Mutating a minibinder against a YkgJ family protein

The target was a YkgJ family cysteine cluster protein from Desulfuromonadia.

Target sequence: MHHHRQQLWQQIVTEVQEHYQNLGQDEKDWLSPKLSAIADLQGRLNDLFVTADGEHHCRACAGGCCHAGHNHMTLVNLLHYVARQQPLPAPDFRQSCPFLGAQGCLLPPSRRPYNCISFNCDIIESCWSDADLKQFYRIESELRRHYLTLARRYAGAAMTGLLLQYARLQGRSFFYLLPATKPKDLCHDDLEF

Starting binder: MTLEEFAEQSKNGKYAETVLFFYQLMTGEASFEDYDDFMFTSPYEDRKALIEAEMEAHRRGLI

Modelled complex:
């Protein structure tokens, strides 16, 4: 029910704001450059999307893939707003994607969910040269490493969207520090043409 | 059509393991930790296939 999701979302935003404010300055200083690196890499992914004339193609299909987007927003994405004390666009949970406006996505590319910025339909991929596709894989792999760094540190920083991740916290802070684990290597995607 | 039937129809396809994983996520047989591991360690085409399975299930009204 969209009223339940709206209330849950407002509670999540309030708690993230509170938990973030309670972080020590050293932790905020550690986190800030990680968020900036993510935003910069997502901007570079968007530059590749633009070279494929992606905005035109997505307007023509009326954002068909956005229908899966109701729970893609993660802690990392919300932190771009919370850490900078900036207002998040108001979501509309009556829609399949709560951040889809009349003119397209309400979120700038640098602040979009990972699943949104990293997903390319076959139309977009067919417009890229081999070099563009290799650059996409390189940037996307680096972006995933930054998301992984945060997901390994904070219980709230999973790739699962915040509407579901909140229940999984079971009352813990979004910034609850996870135990150290041995790193796993990311899968290094190669272009196969 | 049910979500189980959707997953069964894909059983012999190229991405059968990914569609089974999608079903397991929707039923609770796979955890959200399993989802995170999948997203960080799986090849791009498998991650893309998971998103496409979600989109198709949504289009069919299964989720």
């Amino acid at each position: 029910m969209h009223h339940h999701r709206q209330q849950l979302w407002q509670q999540i935003v309030t708690e993230v704001q509170e938990h973030y404010q309670n972080l020590g300055q050293d932790e905020k200083d550690w986190l800030s450059p990680k968020l900036s690196a993510i935003a910069d890499l997502q901007g570079r992914l968007n530059d590749l999307f633009v070279t494929a004339d992606g905005e035109h193609h997505c307007r023509a299909c009326a954002g068909g893939c956005c229908h899966a987007g109701h729970n893609h927003m993660t802690l990392v994405n919300l932190l771009h707003y919370v850490a900078r004390q900036q207002p998040l666009p108001a979501p509309d949970f009556r829609q399949s994607c709560p951040f889809l406006g009349a003119q397209g996505c309400l979120l700038p590319p640098s602040r979009r969910p990972y699943n949104c910025i990293s997903f390319n339909c076959d139309i977009i991929e067919s417009c890229w040269s081999d070099a563009d596709l290799k650059q996409f894989y390189r940037i996307e792999s680096e972006l995933r490493r930054h998301y992984l760094t945060l997901a390994r540190r904070y219980a709230g920083a999973a790739m699962t969207g915040l509407l579901l991740q909140y229940a999984r916290l079971q009352g813990r802070s979004f910034f609850y520090l996870l135990p150290a684990t041995k790193p796993k290597d990311l899968c290094h995607d190669d272009l196969e043409f | 059509m049910t979500l189980e039937e959707f997953a069964e129809q894909s059983k012999n396809g190229k991405y059968a393991e990914t569609v089974l994983f999608f079903y397991q996520l929707m039923t609770g047989e796979a955890s959200f930790e399993d989802y995170d591991d999948f997203m960080f360690t799986s090849p791009y085409e498998d991650r893309k296939a998971l998103i496409e399975a979600e989109m198709e299930a949504h289009r069919r009204g299964l989720i």

All structures and changes in binding described here were predicted, not measured.

When E45Y, K48T and E54S were introduced, the predicted complex was far weaker. In the starting binder, K48 on the fourth helix packed against target F119, hydrogen-bonded to the backbone of N120 and formed salt bridges with D122 and E125. Threonine is too short and uncharged to do the same, a plausible cause, although the variant could not be placed reliably on the target. It was discarded.

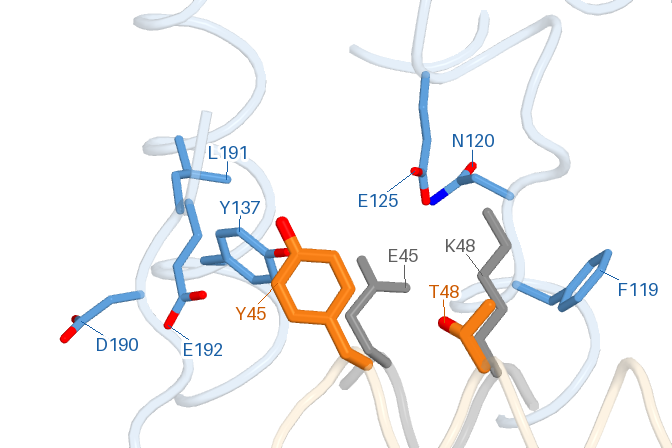
Binder mutations K48T and E45Y, laid onto the earlier design's pose near target F119, N120, E125 and Y137, with old side chains gray, new ones orange and target residues blue. Dashes in these pictures mark polar contacts in a single prediction; the text follows the consensus of the predictions, so the two can differ.

The predicted verdict on Y35N with K48R was greatly reduced binding. Y35, on the binder's third helix, had hydrogen-bonded to target N115 and lain against M159 and T160. Asparagine lacks that ring, while arginine keeps lysine's charge in a bulkier form. No dependable structure emerged to tell these effects apart, and neither mutation was kept.

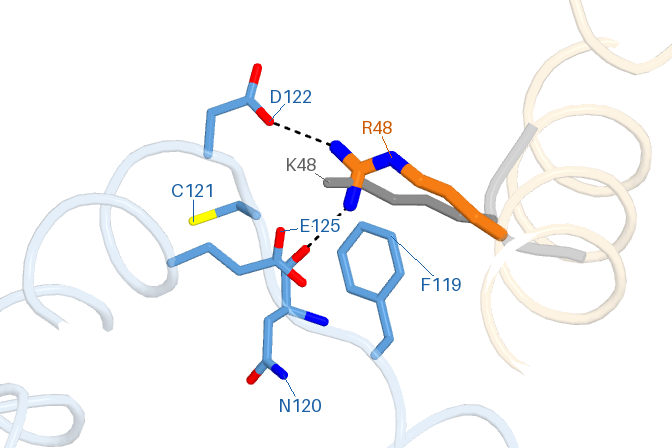
Binder mutation K48R beside target F119, N120, D122 and E125.

Under F32L, I51L and E52Q, predicted binding was better. On the third helix, leucine 32 touched target T160, L164 and R168 just as phenylalanine had. On the fourth, L51 stayed against target F119 but left N115. Q52 also stayed against F119, while shedding a negative charge near target D122. Relief of that repulsion may have helped, though it was not tested alone. This variant became the best design so far.

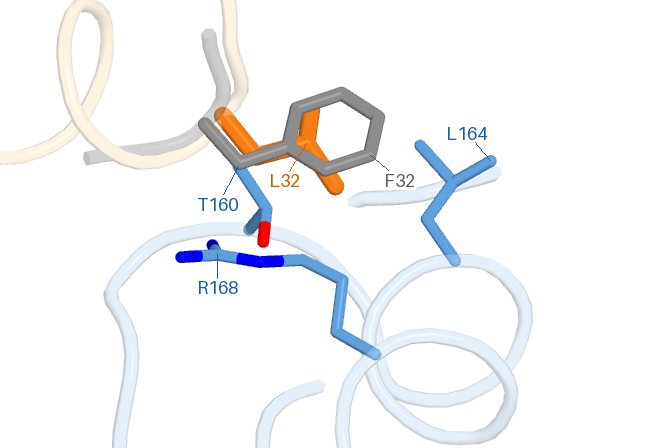
Binder mutation F32L beside target T160, L164 and R168.

Bearing L32A, F40L and L51M, the binder was expected to bind less strongly. Alanine 32 only grazed the target. Binder F40, on the third helix, had filled a largely hydrophobic site formed by target Y147, L148, A151 and M159, of which leucine retained only L148 while reaching toward L186 and C187. M51 regained target N115, but the smaller side chains at 32 and 40 probably cost more packing than it supplied. The variant was dropped.

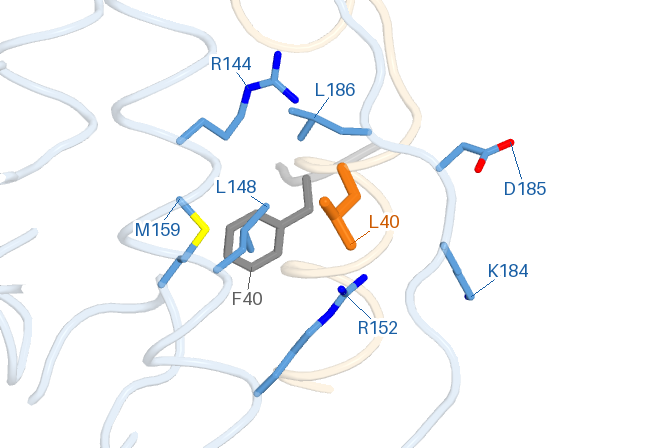
Binder mutation F40L near target R144, L148, M159 and L186.

Once D37R and S42K entered the binder, modelled binding improved. Position 37, on the third helix, had no lasting target contact before or after. K42, in the following loop, gained a hydrogen bond to target R144, but through its backbone, and a similar bond moved from binder F40 to M39. These contacts do not clearly explain the gain. Both mutations were carried forward.

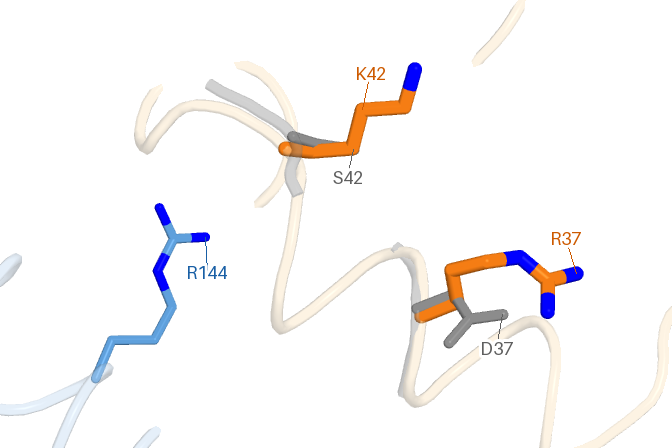
Binder mutations S42K and D37R, with target R144.

With Y35N, Y44N and K48N in place, the binder was predicted to fall far short of the best design so far. Y44, at the start of the fourth helix, had packed against target F136 and Y137 and hydrogen-bonded to E125 and the N120 backbone. Short asparagines now replaced both tyrosine rings and the charged lysine, probably removing too much at once. The variant found no credible binding position and was set aside.

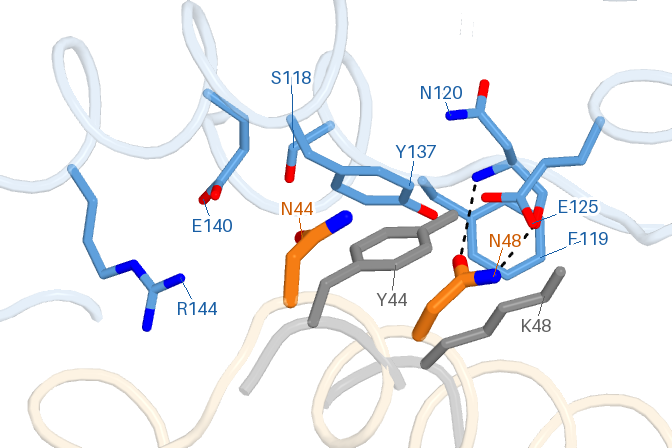
Binder mutations Y44N and K48N near target F119, N120, E125 and Y137.

When E33K, D36E and E45P were made, the modelled complex was much weaker. Binder D36, on the third helix, had hydrogen-bonded to the backbone of target M159 and T160 and formed a salt bridge with R168. Glutamate held none of these despite its identical charge, suggesting that length mattered. K33 lost a marginal touch on R168, and P45 gave up a hydrogen bond to target Y137. None was retained.

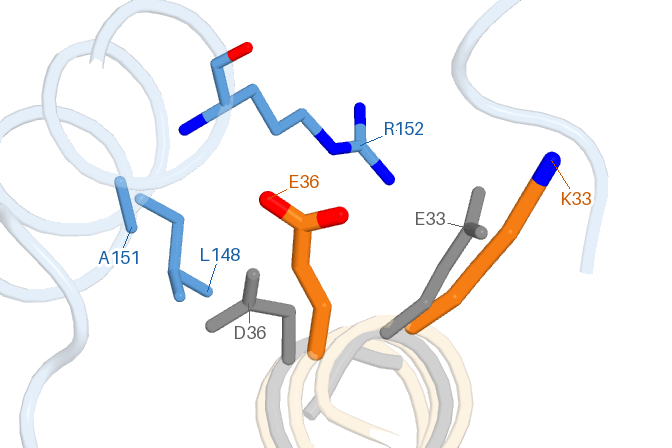
Binder mutations D36E and E33K near target L148, A151 and R152, with the old binder laid onto the new pose.

For E33Q, Y35F and F40Y, the computed verdict was sharply reduced binding. Binder Q33 remained peripheral. F35 lost the hydrogen bond to target N115 and only brushed M159 and T160, while Y40 no longer packed on Y147 or R144. Its added hydroxyl may have fitted poorly in the hydrophobic site, disturbing the helix, since binder D36 also lost its bond to the target T160 backbone. The variant was discarded.

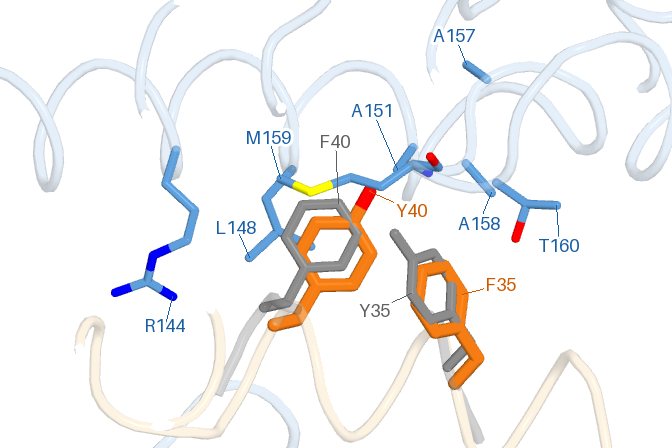
Binder mutations F40Y and Y35F among target R144, L148, A151, M159 and T160.

Under F40L, Q52E and M55I, binding was predicted to be worse. Binder L40 again failed to reach target Y147 and A151, and E52 restored the negative charge near D122. Either could account for the decline. I55, on the fourth helix, kept methionine's contacts with target C65 and F119. The best design so far stood.

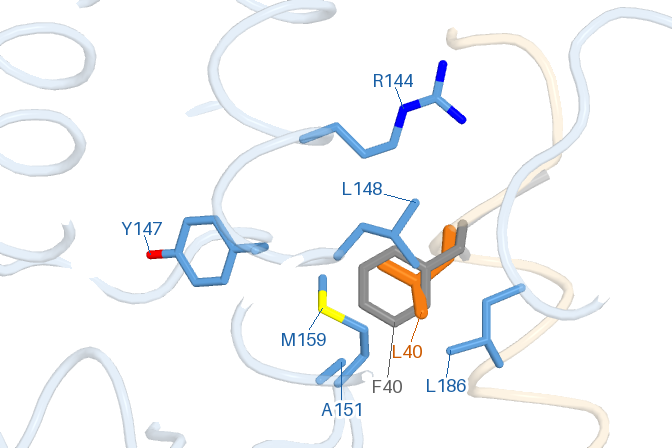
Binder mutation F40L among target R144, Y147, L148, A151, M159 and L186.

Carrying L32V, Y35F and L51N, the binder had about the same predicted binding strength. V32 lost target L164 but held T160 and R168. F35 still packed on target M159 and T160, and although it could not hydrogen-bond to N115, binder N51 now did. The tyrosine hydroxyl thus appeared dispensable here, perhaps because its partner was satisfied another way. The variant was not adopted.

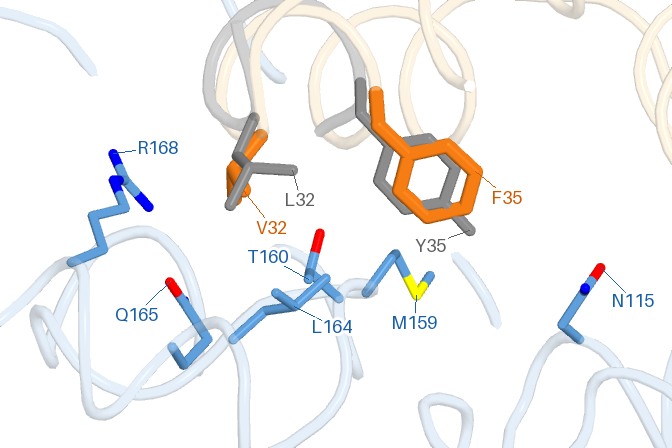
Binder mutations L32V and Y35F near target N115, M159, T160, L164 and R168.

Once T41I, Y44P and L51M were introduced, computed binding weakened. Binder position 41, ending the third helix, still only skimmed target R144, and M51 still rested on F119. Proline 44 kept contact with target Y137 but lost F136 and the hydrogen bonds to N120 and E125, making it the likeliest cause. These mutations were dropped.

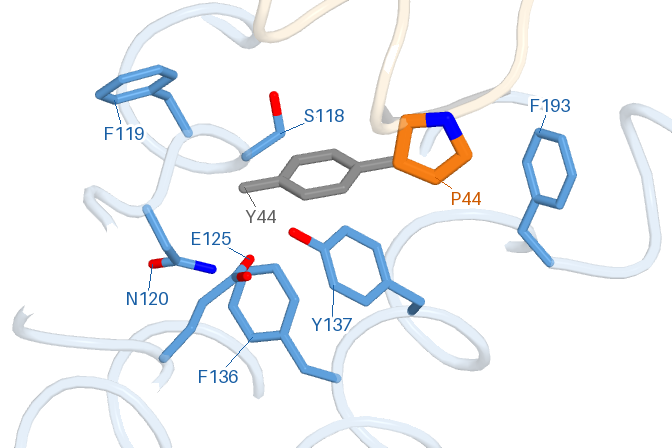
Binder mutation Y44P near target N120, E125, F136 and Y137.

With E33M, F40Y and K48H in place, the binder did far worse in prediction than the best design so far. M33 stayed marginal. H48 preserved the contacts with target F119 and N120 but, being shorter and mostly neutral, lost the salt bridges to D122 and E125. Y40 again lost target Y147, and binder D36 lost its bonds to the M159 and T160 backbone. Both helices seemed to suffer, and the variant was rejected.

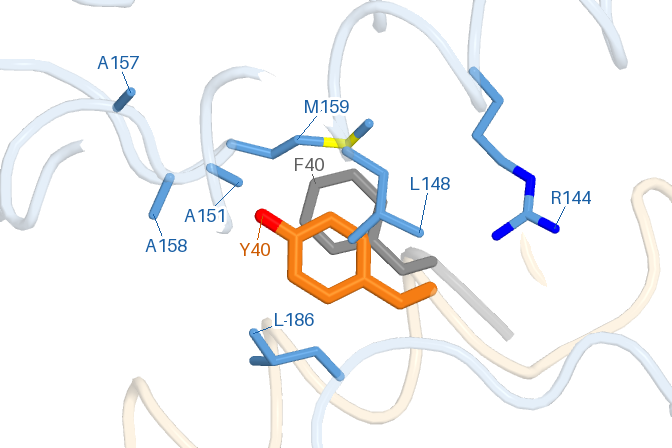
Binder mutation F40Y among target R144, L148, A151, M159 and L186.

When E54L, M55I and R59K were introduced, the predicted complex was tighter. All lie toward the end of the binder's fourth helix. L54 offered target A68 a nonpolar neighbor in place of a charged one, and I55 kept C65 and F119. K59 packed on target G64 and H67, where arginine had made no stable contact. Better packing against this target loop may explain the gain, though credit cannot be divided. This became the best design so far.

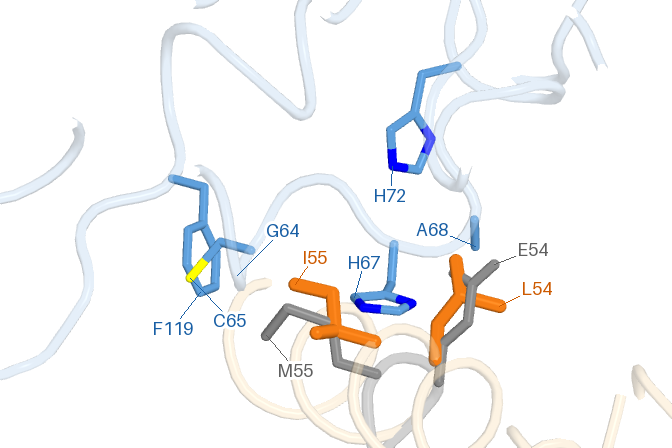
Binder mutations M55I and E54L near target G64, C65, H67, A68 and F119.

The verdict on F40M with E45K was reduced binding in the model. Of the target side chains that binder F40 had packed against, flexible methionine kept only L148. K45 removed a like-charge pairing with target E125 but lost the hydrogen bond to Y137. Any electrostatic benefit was apparently outweighed, and neither mutation was kept.

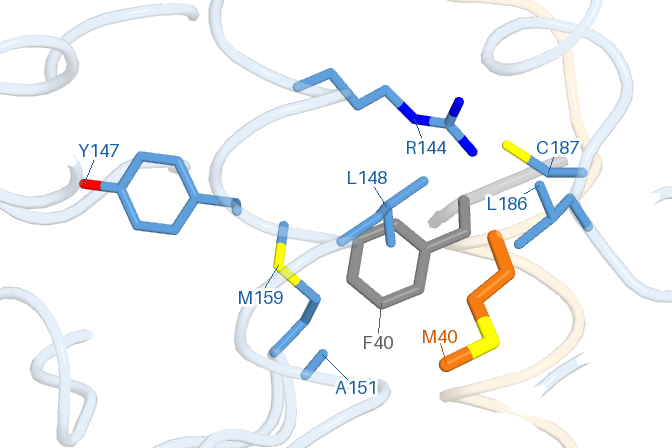
Binder mutation F40M among target R144, Y147, L148, A151 and M159.

Under Y35F, Y44R and Q52H, predicted binding was much worse. Binder F35 lost its bond to target N115, and H52 stayed on F119. R44 retained only target Y137, giving up F136, E140 and hydrogen bonds to the S118 and N120 backbone. Despite acidic target residues nearby, a positive charge seemed a poor substitute for the phenolic ring. The variant was discarded.

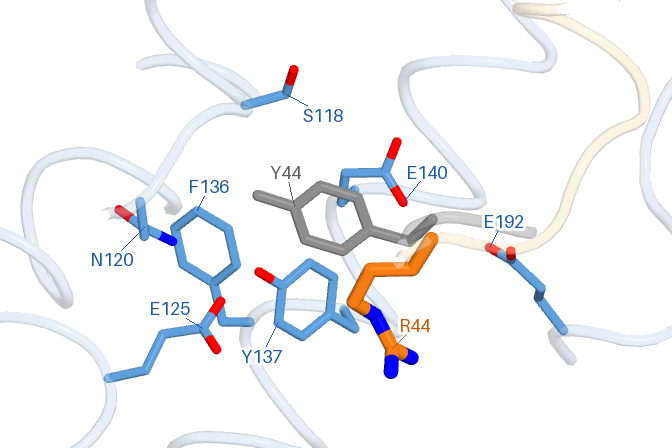
Binder mutation Y44R near target S118, N120, E125, F136, Y137 and E140.

Bearing L32F, L51M and I55M, the binder was computed to bind less strongly. F32 and M55 touched the same target residues as their predecessors, and M51 added H72. Binder K59 lost target G64 and Y44 exchanged some partners, but the contacts offer no clear explanation. The variant was not kept.

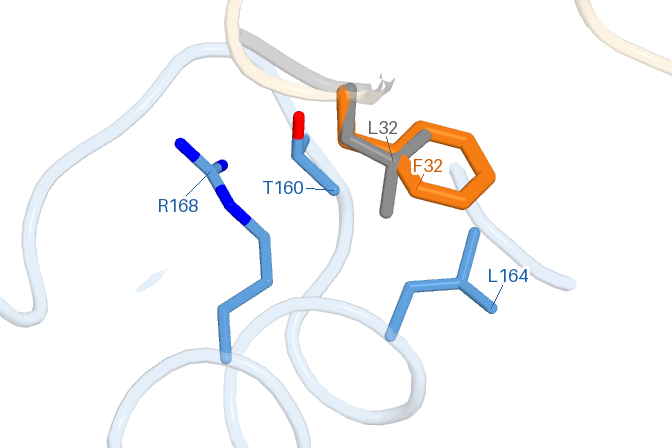
Binder mutation L32F beside target T160, L164 and R168.

The best design overall carried F32L, D37R, S42K, I51L, E52Q, E54L, M55I and R59K. It was predicted to bind far better than the starting binder, with a confidently modelled interface.

Final binder: MTLEEFAEQSKNGKYAETVLFFYQLMTGEASLEDYDRFMFTKPYEDRKALLQALIEAHKRGLI

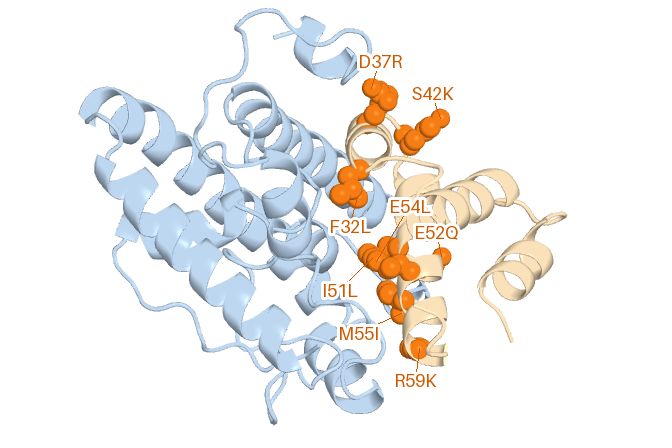
The final complex, with the target pale blue, the binder pale orange and side chains that differ from the start as orange spheres.

The predictions favor a binder that keeps phenylalanine at 40 for the hydrophobic site around target Y147, L148, A151 and M159, tyrosine at 44 against target F136 and Y137, and lysine at 48 between target D122 and E125. Every variant that replaced one of these fared worse, though always with other mutations present. They also favor a short aspartate at 36 for the target M159 and T160 backbone and R168, and an aromatic ring at 35.

Around these anchors, the predictions lean toward a medium aliphatic side chain at binder position 32, leucine at 51, neutral glutamine at 52, and L54, I55 and K59 along the target loop from G64 to A68. R37 and K42 were favored together for unclear reasons. The changes to avoid appear to be shrinking or hydroxylating the side chain at 40, removing the ring at 35 or 44, placing an acid near target D122, and assuming that the same charge will serve at 36 or 48 when the shape differs.